Nanobody mutations at the strand surface of a PilZ domain

The surface covered by this nanobody is a set of β-strands and adjoining loops on a PilZ domain-containing protein from Nitrospirota. It is largely polar, with several acidic side chains set among small residues and a few hydrophobic ones.

The target sequence is: MEGRKHTRFAVQLPVSFSGDQLSDGGTILNVSAEGCAITSDTVVGVAVYLQLTMQLREREEPVQVDLAAVRWVSKSRFGVEFIKIRPEEGERLKKFVKVLESTT

The starting nanobody is: QVQLVESGGGLVQAEGSLRLSCLVSGDSFSLRNYGWYRQAPGKQREFVARILFDGGTKYADSVRGRFTISKDNSKKTLYLQMGSLQPEDTAVYYCRLLANRIYWGQGTQVTVSS

Here is the predicted structure of the unmutated complex.
């Protein structure tokens, strides 16, 4: 049922990202089931495609996103849309987002 | 609040070695990205190395092959192993949490004599 909500939840979680000639890391500033905003010392371009490794919970394996598109860039921040994610990884992401929704 | 405390600096002869340590307070050490930076007298602080939560490393060209960044999650400690030291490596070395908010340590002085 969460596909009807586009709420982004503020976080400070580590991420690594890679593209054809790019491999670096940053901090996820907010996240939803459909995308996230990232801050990084590495500048990326709009319409760049990335693979992401997101460490959402300390005691779990990172969540992998096979393809994410950079939709906007502002200074050290950029936003991505998740384009391709394996079903198991997507369920882990959705579960994490639901935890954020229910956290008191 | 994250606190970072550097140690291990000192005086060393050219071609010598030192290992710097950075003790990090707070939870989630293993989930965070860290870097080492340095500042020589009269110069801007410059990037030296960084390590990501997944183990990925990156080095400034000037230190690649001579320095190694690493961490020990159980000790909540970031390391910089410095080899083949030269006088131009003389600087105050700082560890940094690579996050939205800026967190620096107090710095540790490294002096390389010729």
């Amino acid at each position: 049922m969460e596909g009807r909500k586009h709420t982004r939840f503020a976080v400070q979680l580590p991420v690594s990202f890679s593209g054809d000639q790019l491999s670096d890391g940053g901090t996820i500033l907010n996240v939803s089931a459909e995308g996230c905003a990232i801050t990084s010392d590495t500048v990326v371009g709009v319409a760049v495609y990335l693979q992401l490794t997101m460490q959402l919970r300390e005691r779990e394996e990172p969540v992998q996103v096979d393809l994410a598109a950079v939709r906007w860039v502002s200074k050290s921040r950029f936003g991505v849309e998740f384009i391709k994610i394996r079903p198991e990884e997507g369920e882990r992401l959705k579960k994490f987002v639901k935890v954020l929704e229910s956290t008191t | 609040q994250v606190q970072l405390v550097e140690s291990g600096g000192g005086l060393v002869q050219a071609e010598g070695s030192l290992r710097l340590s950075c003790l990090v307070s707070g939870d989630s050490f293993s989930l965070r990205n860290y870097g080492w930076y340095r500042q020589a007298p009269g110069k801007q602080r410059e990037f030296v190395a960084r390590i990501l939560f997944d183990g990925g490393t990156k080095y400034a060209d000037s230190v690649r092959g001579r320095f190694t960044i690493s961490k020990d999650n159980s000790k909540k400690t970031l390391y910089l192993q410095m080899g083949s030291l030269q006088p131009e490596d003389t600087a105050v070395y700082y560890c940094r949490l690579l996050a939205n908010r800026i967190y620096w340590g107090q710095g540790t002085q490294v002096t390389v004599s010729s």

Numbering runs sequentially along each chain and follows no antibody scheme. All structures and effects on binding are computed, and none is measured.

At the start, the binder's CDR1 lays Leu31 against target Pro14, Gln55 and Glu58. CDR2 covers the strands around target Ser16 and Asp24, while CDR3 reaches target Thr27, Leu29 and Asp41. Each round mutates the incumbent, the best binder so far, and only mutations that together improve on it are carried forward.

The first round changes Leu52 to Ser and Arg96 to Lys, and computed binding goes down. In the incumbent, Leu52 of CDR2 rests on target Asp24 and Gly25, and Arg96 of CDR3 forms a salt bridge with target Asp41. The variant cannot be placed reliably on the target. Reduced packing or lysine's shorter reach could be responsible.

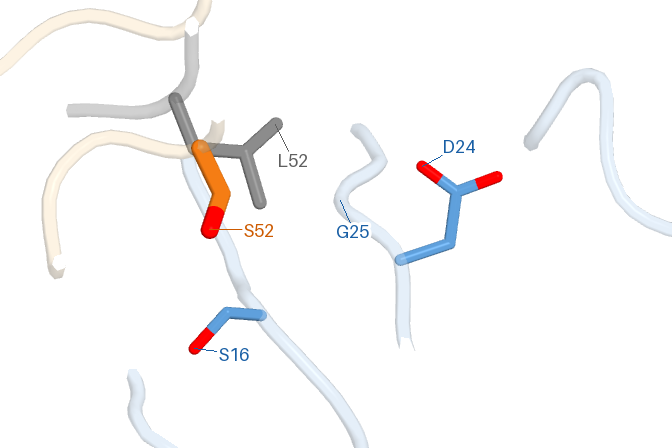
Leu52 to Ser, with the old side chain in gray, the new one in orange, and target Ser16, Asp24 and Gly25 in blue. The close-ups each come from a single predicted structure, whose polar contacts are dashed; a bond that most other predictions lack is treated as absent in the text.

Round two, Arg50 to Asn with Asp54 to Ser, is predicted to weaken binding greatly. Both sit in CDR2, where Arg50 pairs with target Asp24 and Asp54 hydrogen bonds to target Ser16. No dependable pose emerges, but both replacements are shorter and neutral, and asparagine cannot supply the salt bridge.

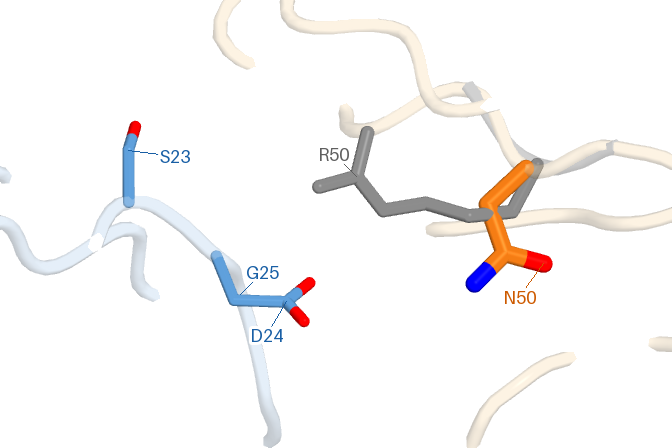
Arg50 to Asn, overlaid on the earlier design's pose, near target Ser23, Asp24 and Gly25.

In round three, Phe53 to Leu is predicted to be very harmful. This CDR2 ring lies across target Pro14, Val15, Ser16, Thr53 and Gln55. Leucine's placement is uncertain, but since it is also hydrophobic, the patch probably calls for the ring's broad, flat shape.

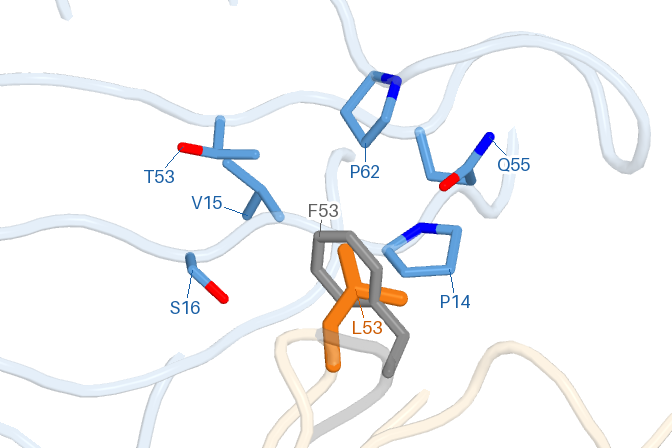
Phe53 to Leu among target Pro14, Val15, Ser16, Thr53 and Gln55.

Round four combines Ser30 to Ala, Asn33 to Gln and Arg96 to Pro, and predicted binding is weaker. In CDR1, Ser30 only grazes target Glu58, whereas Asn33 hydrogen bonds to the backbone of target Gly26. The new contacts are unresolved. Glutamine may be too long for that bond, and proline removes the charge facing target Asp41.

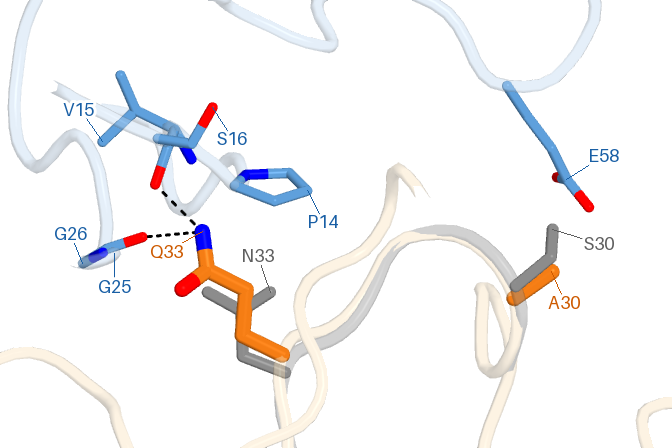
Asn33 to Gln and Ser30 to Ala, with target Val15, Gly26 and Glu58.

Round five, Leu52 to Thr, is predicted to strengthen binding. Threonine keeps the contact with target Asp24 and exchanges Gly25 for Ser16. Hydrogen bonds appear elsewhere, from binder Ser28 to target Glu58, binder Asn33 to the backbone of target Val15, and binder Arg50 to target Thr42. The smaller, polar side chain may let the loops settle differently. This variant becomes the incumbent.

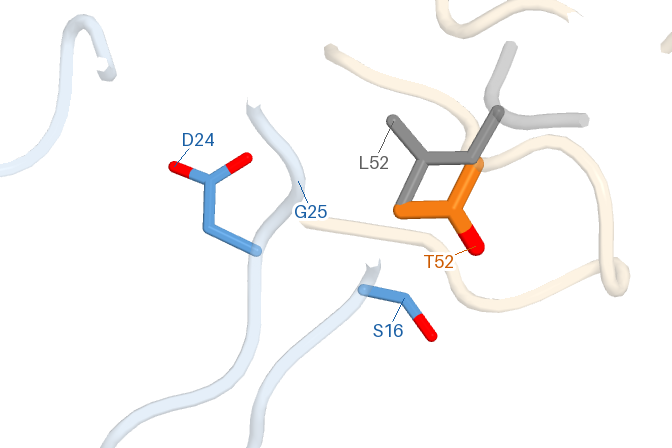
Leu52 to Thr beside target Ser16, Asp24 and Gly25.

With Ser28 to Thr and Arg50 to Lys in round six, computed binding falls sharply. In the incumbent, Ser28 bonds to target Glu58, and Arg50 engages both target Asp24 and Thr42. The variant has no trustworthy pose. Lysine keeps the charge but may be less able than arginine's branched tip to join two partners, although its effect is not isolated.

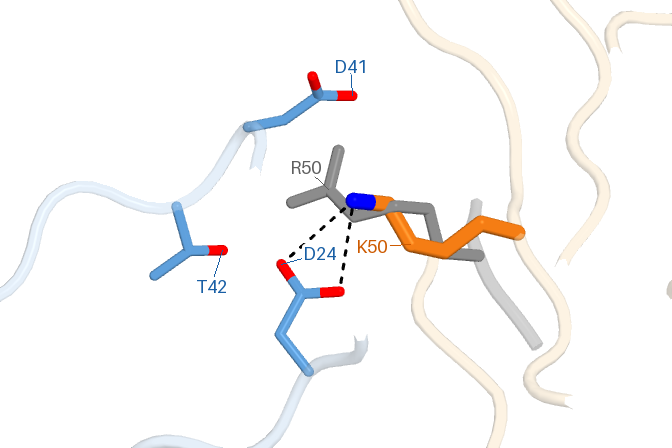
Arg50 to Lys near target Asp24, Asp41 and Thr42.

Round seven changes Thr52 to Leu, Leu98 to Arg and Asn100 to Leu, which together are predicted to stabilize the complex. The two outgoing CDR3 residues only brush the target. Arg98 now forms a salt bridge with target Asp41, lies along Thr39 and Ser40, and hydrogen bonds to Thr39 and, through its own backbone, Thr27. Leu100 meets target Gln12 through packing and a backbone hydrogen bond, while the restored Leu52 rests on target Gly25.

The hydrogen bonds gained in round five disappear, but binder Ser30 bonds to target Glu58, binder Arg32 bonds to the backbone of target Gln12, and binder Leu31 regains target Pro14. A long, positive side chain beside an acidic loop plausibly helps, though the gain belongs to the set. All three mutations are carried forward.

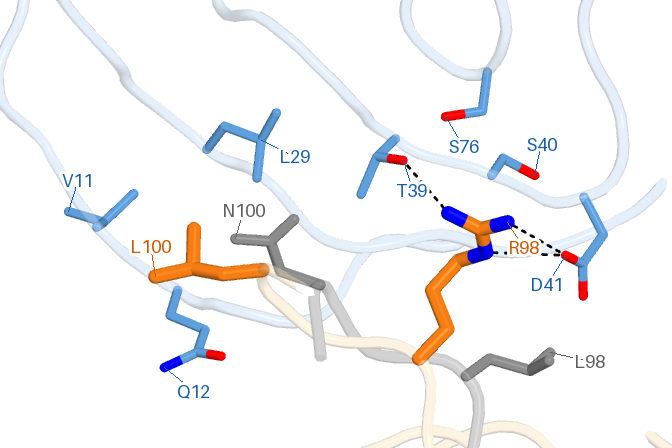
Leu98 to Arg and Asn100 to Leu, with target Gln12, Thr39, Ser40 and Asp41.

Round eight introduces Leu31 to Asp, Arg50 to Tyr and Leu100 to Pro, and predicted binding is much weaker. Without a reliable pose, the reasons are conjecture. Aspartate brings negative charge to where Leu31 touches target Pro14 and Glu58, tyrosine forfeits the salt bridge to target Asp24, and proline may disturb the backbone bond to target Gln12.

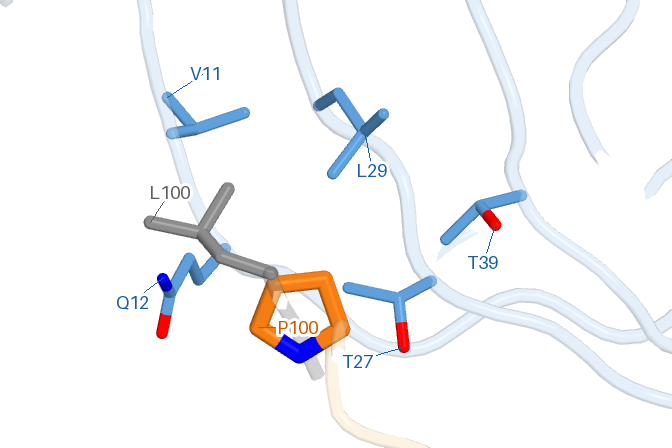
Leu100 to Pro near target Gln12, Thr27 and Leu29.

In round nine, Arg98 to Tyr is predicted to destabilize the complex severely. Tyrosine merely skims target Thr27 and Asp41, giving up arginine's salt bridge and hydrogen bonds. Binder Ser30, Leu31 and Ala99 also lose contacts, and a new pairing of binder Arg50 with target Asp41 does not compensate. The site appears to need charge and flexible reach more than bulk.

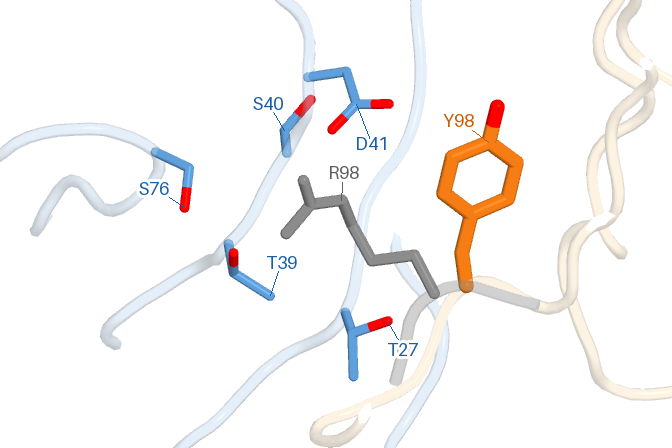
Arg98 to Tyr beside target Thr27, Thr39, Ser40 and Asp41.

Round ten pairs Ser30 to Pro with Asp54 to Tyr, and computed binding goes down steeply. Proline has no hydroxyl to offer target Glu58, and tyrosine leans on target Ser16 where aspartate makes a hydrogen bond. Binder Phe53 also loses touch with that serine. Although binder Arg98 gains a bond to target Ser76, the lost polar contacts probably matter more.

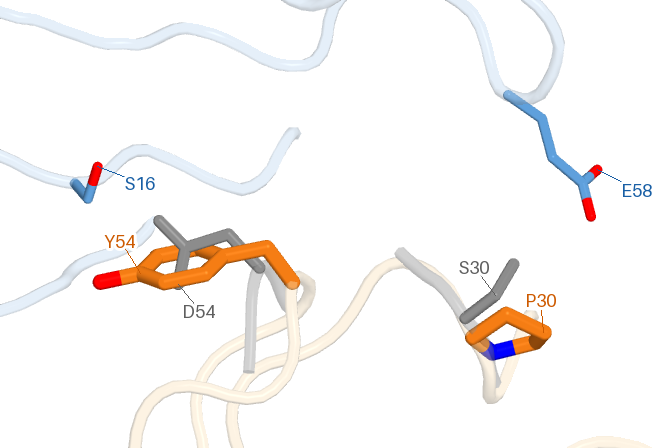
Asp54 to Tyr and Ser30 to Pro, with target Ser16 and Glu58.

Arg50 to Tyr, made alone in round eleven, is predicted to be very harmful. The variant's pose is uncertain, but a neutral ring cannot replace the salt bridge to target Asp24. This mutation could therefore suffice to explain round eight, leaving its two companions there unjudged.

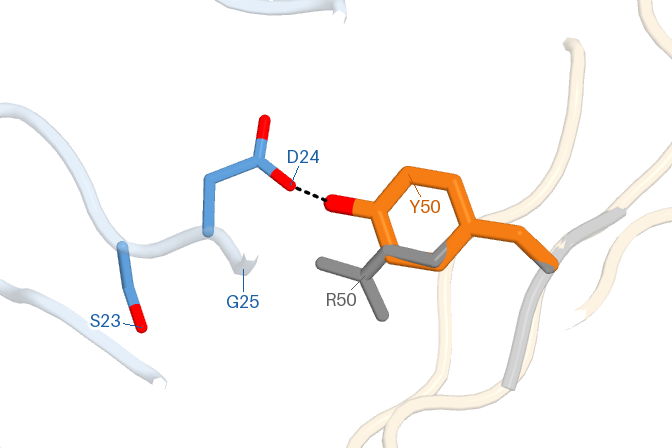
Arg50 to Tyr near target Ser23, Asp24 and Gly25.

Round twelve changes Phe53 to Ile, and predicted binding is far weaker. No convincing arrangement replaces the ring's spread from target Pro14 to Gln55. Isoleucine and leucine fare alike, which supports the inference that a smaller aliphatic group cannot cover this patch.

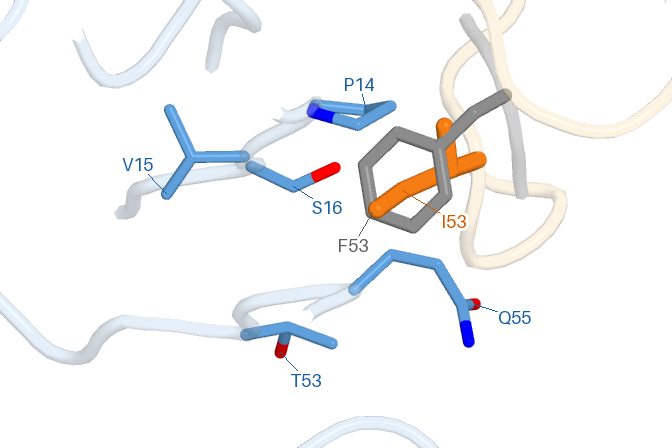
Phe53 to Ile among target Pro14, Val15, Ser16, Thr53 and Gln55.

In round thirteen, Leu52 to Ile is predicted to weaken binding greatly. Isoleucine keeps target Gly25 and adds Asp24, and binder Arg50 and Arg98 gain contacts. In CDR1, however, Ser30 loses its bond to target Glu58 and Leu31 leaves target Pro14. The binder may shift, but the contacts do not explain so large a drop.

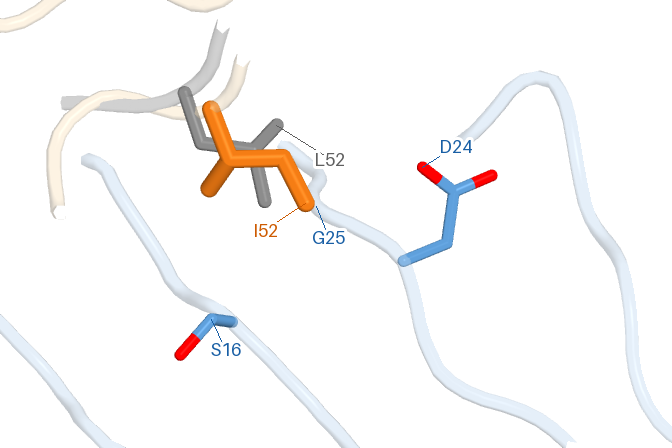
Leu52 to Ile beside target Ser16, Asp24 and Gly25.

Round fourteen makes Ser28 to Thr and Leu31 to Met, and computed binding goes up. Methionine retains leucine's contacts with target Pro14 and Glu58 and extends to Gln55 and Arg57. Binder position 28 goes from no steady contact to a faint one with target Glu58, while binder Ala99 slips off target Gln12. Methionine's longer, flexible chain may follow this surface better, though neither mutation is tested alone. Both enter the incumbent.

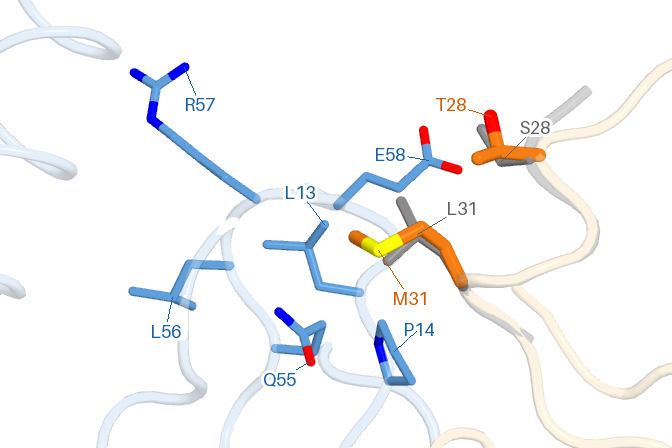
Leu31 to Met and Ser28 to Thr, with target Pro14, Gln55, Arg57 and Glu58.

In round fifteen, Met31 to Phe and Arg50 to Lys are predicted to destabilize the complex strongly. The rigid ring keeps target Gln55 and Glu58 but loses Pro14 and Arg57, and binder Ser30 gives up its hydrogen bond. Lysine pairs with both target Asp24 and Asp41, so charge pairing survives. A poorer CDR1 fit, the loss of arginine's geometry, or both may be responsible.

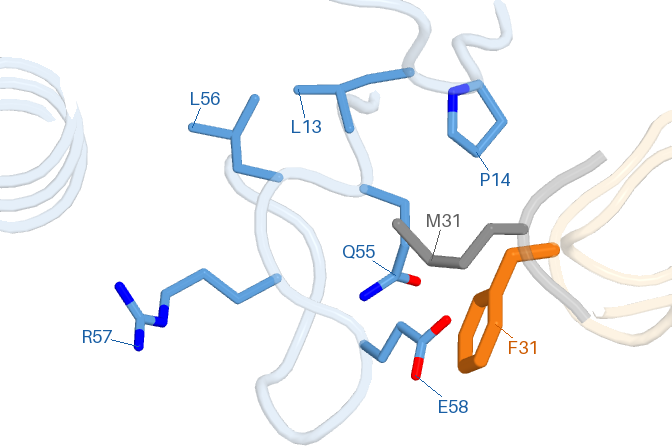
Met31 to Phe near target Pro14, Gln55, Arg57 and Glu58.

Round sixteen combines Ser30 to Asp, Arg96 to Phe and Leu100 to Val, and predicted binding is much weaker. Aspartate replaces a hydrogen bond to target Glu58 with a like charge, and phenylalanine abandons the salt bridge to target Asp41 without finding a steady partner. Valine touches target Gln12 and Leu29 but lacks the backbone bond to Gln12. Binder Arg98 also loses its bonds to target Thr27 and Thr39. Poorer charge matching is a likely contributor.

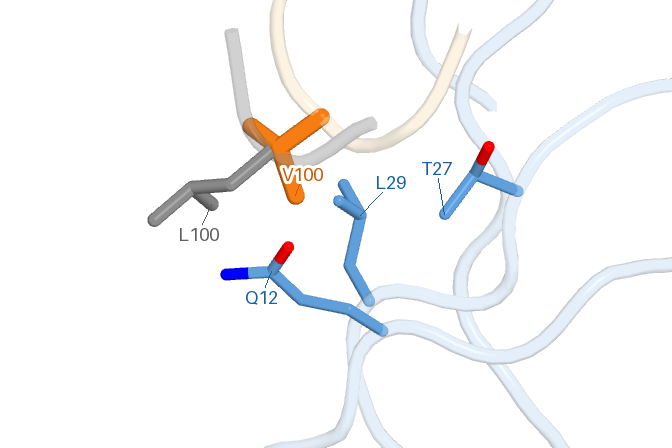
Leu100 to Val beside target Gln12, Thr27 and Leu29.

The best design is thus the incumbent from round fourteen, with a confidently modelled interface and far stronger predicted binding than the start. It carries Ser28 to Thr, Leu31 to Met, Leu98 to Arg and Asn100 to Leu.

Its sequence is: QVQLVESGGGLVQAEGSLRLSCLVSGDTFSMRNYGWYRQAPGKQREFVARILFDGGTKYADSVRGRFTISKDNSKKTLYLQMGSLQPEDTAVYYCRLRALRIYWGQGTQVTVSS

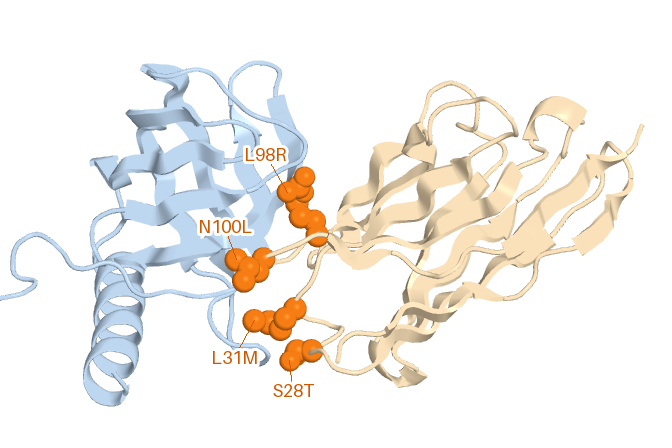
The final complex, with the target in pale blue, the binder in pale orange and the side chains that differ from the start as orange spheres.

The predictions favor a binder that meets this target's aspartates with positive charge: Arg50 and Lys58 at target Asp24, and Arg96 and Arg98 at target Asp41, which also accepts a hydrogen bond from binder framework Tyr37. They favor an aromatic Phe53 over the strands and a flexible, hydrophobic Met31 between target Pro14 and the Glu58 loop. Around these, the binder's small polar Ser30, Asn33 and Asp54 supply hydrogen bonds, and its Arg32 and Leu100 hold target Gln12. Single mutations support Arg50, Phe53 and Arg98, whereas the other preferences rest on combinations or modelled contacts. Binder position 52 is sensitive, with threonine preferred to leucine in the starting design and leucine much preferred to isoleucine later. The predictions argue against neutralizing the interface arginines, replacing the ring of Phe53 with an aliphatic group, or placing acidic residues near target Glu58, and they give no support for treating lysine as a safe substitute for arginine.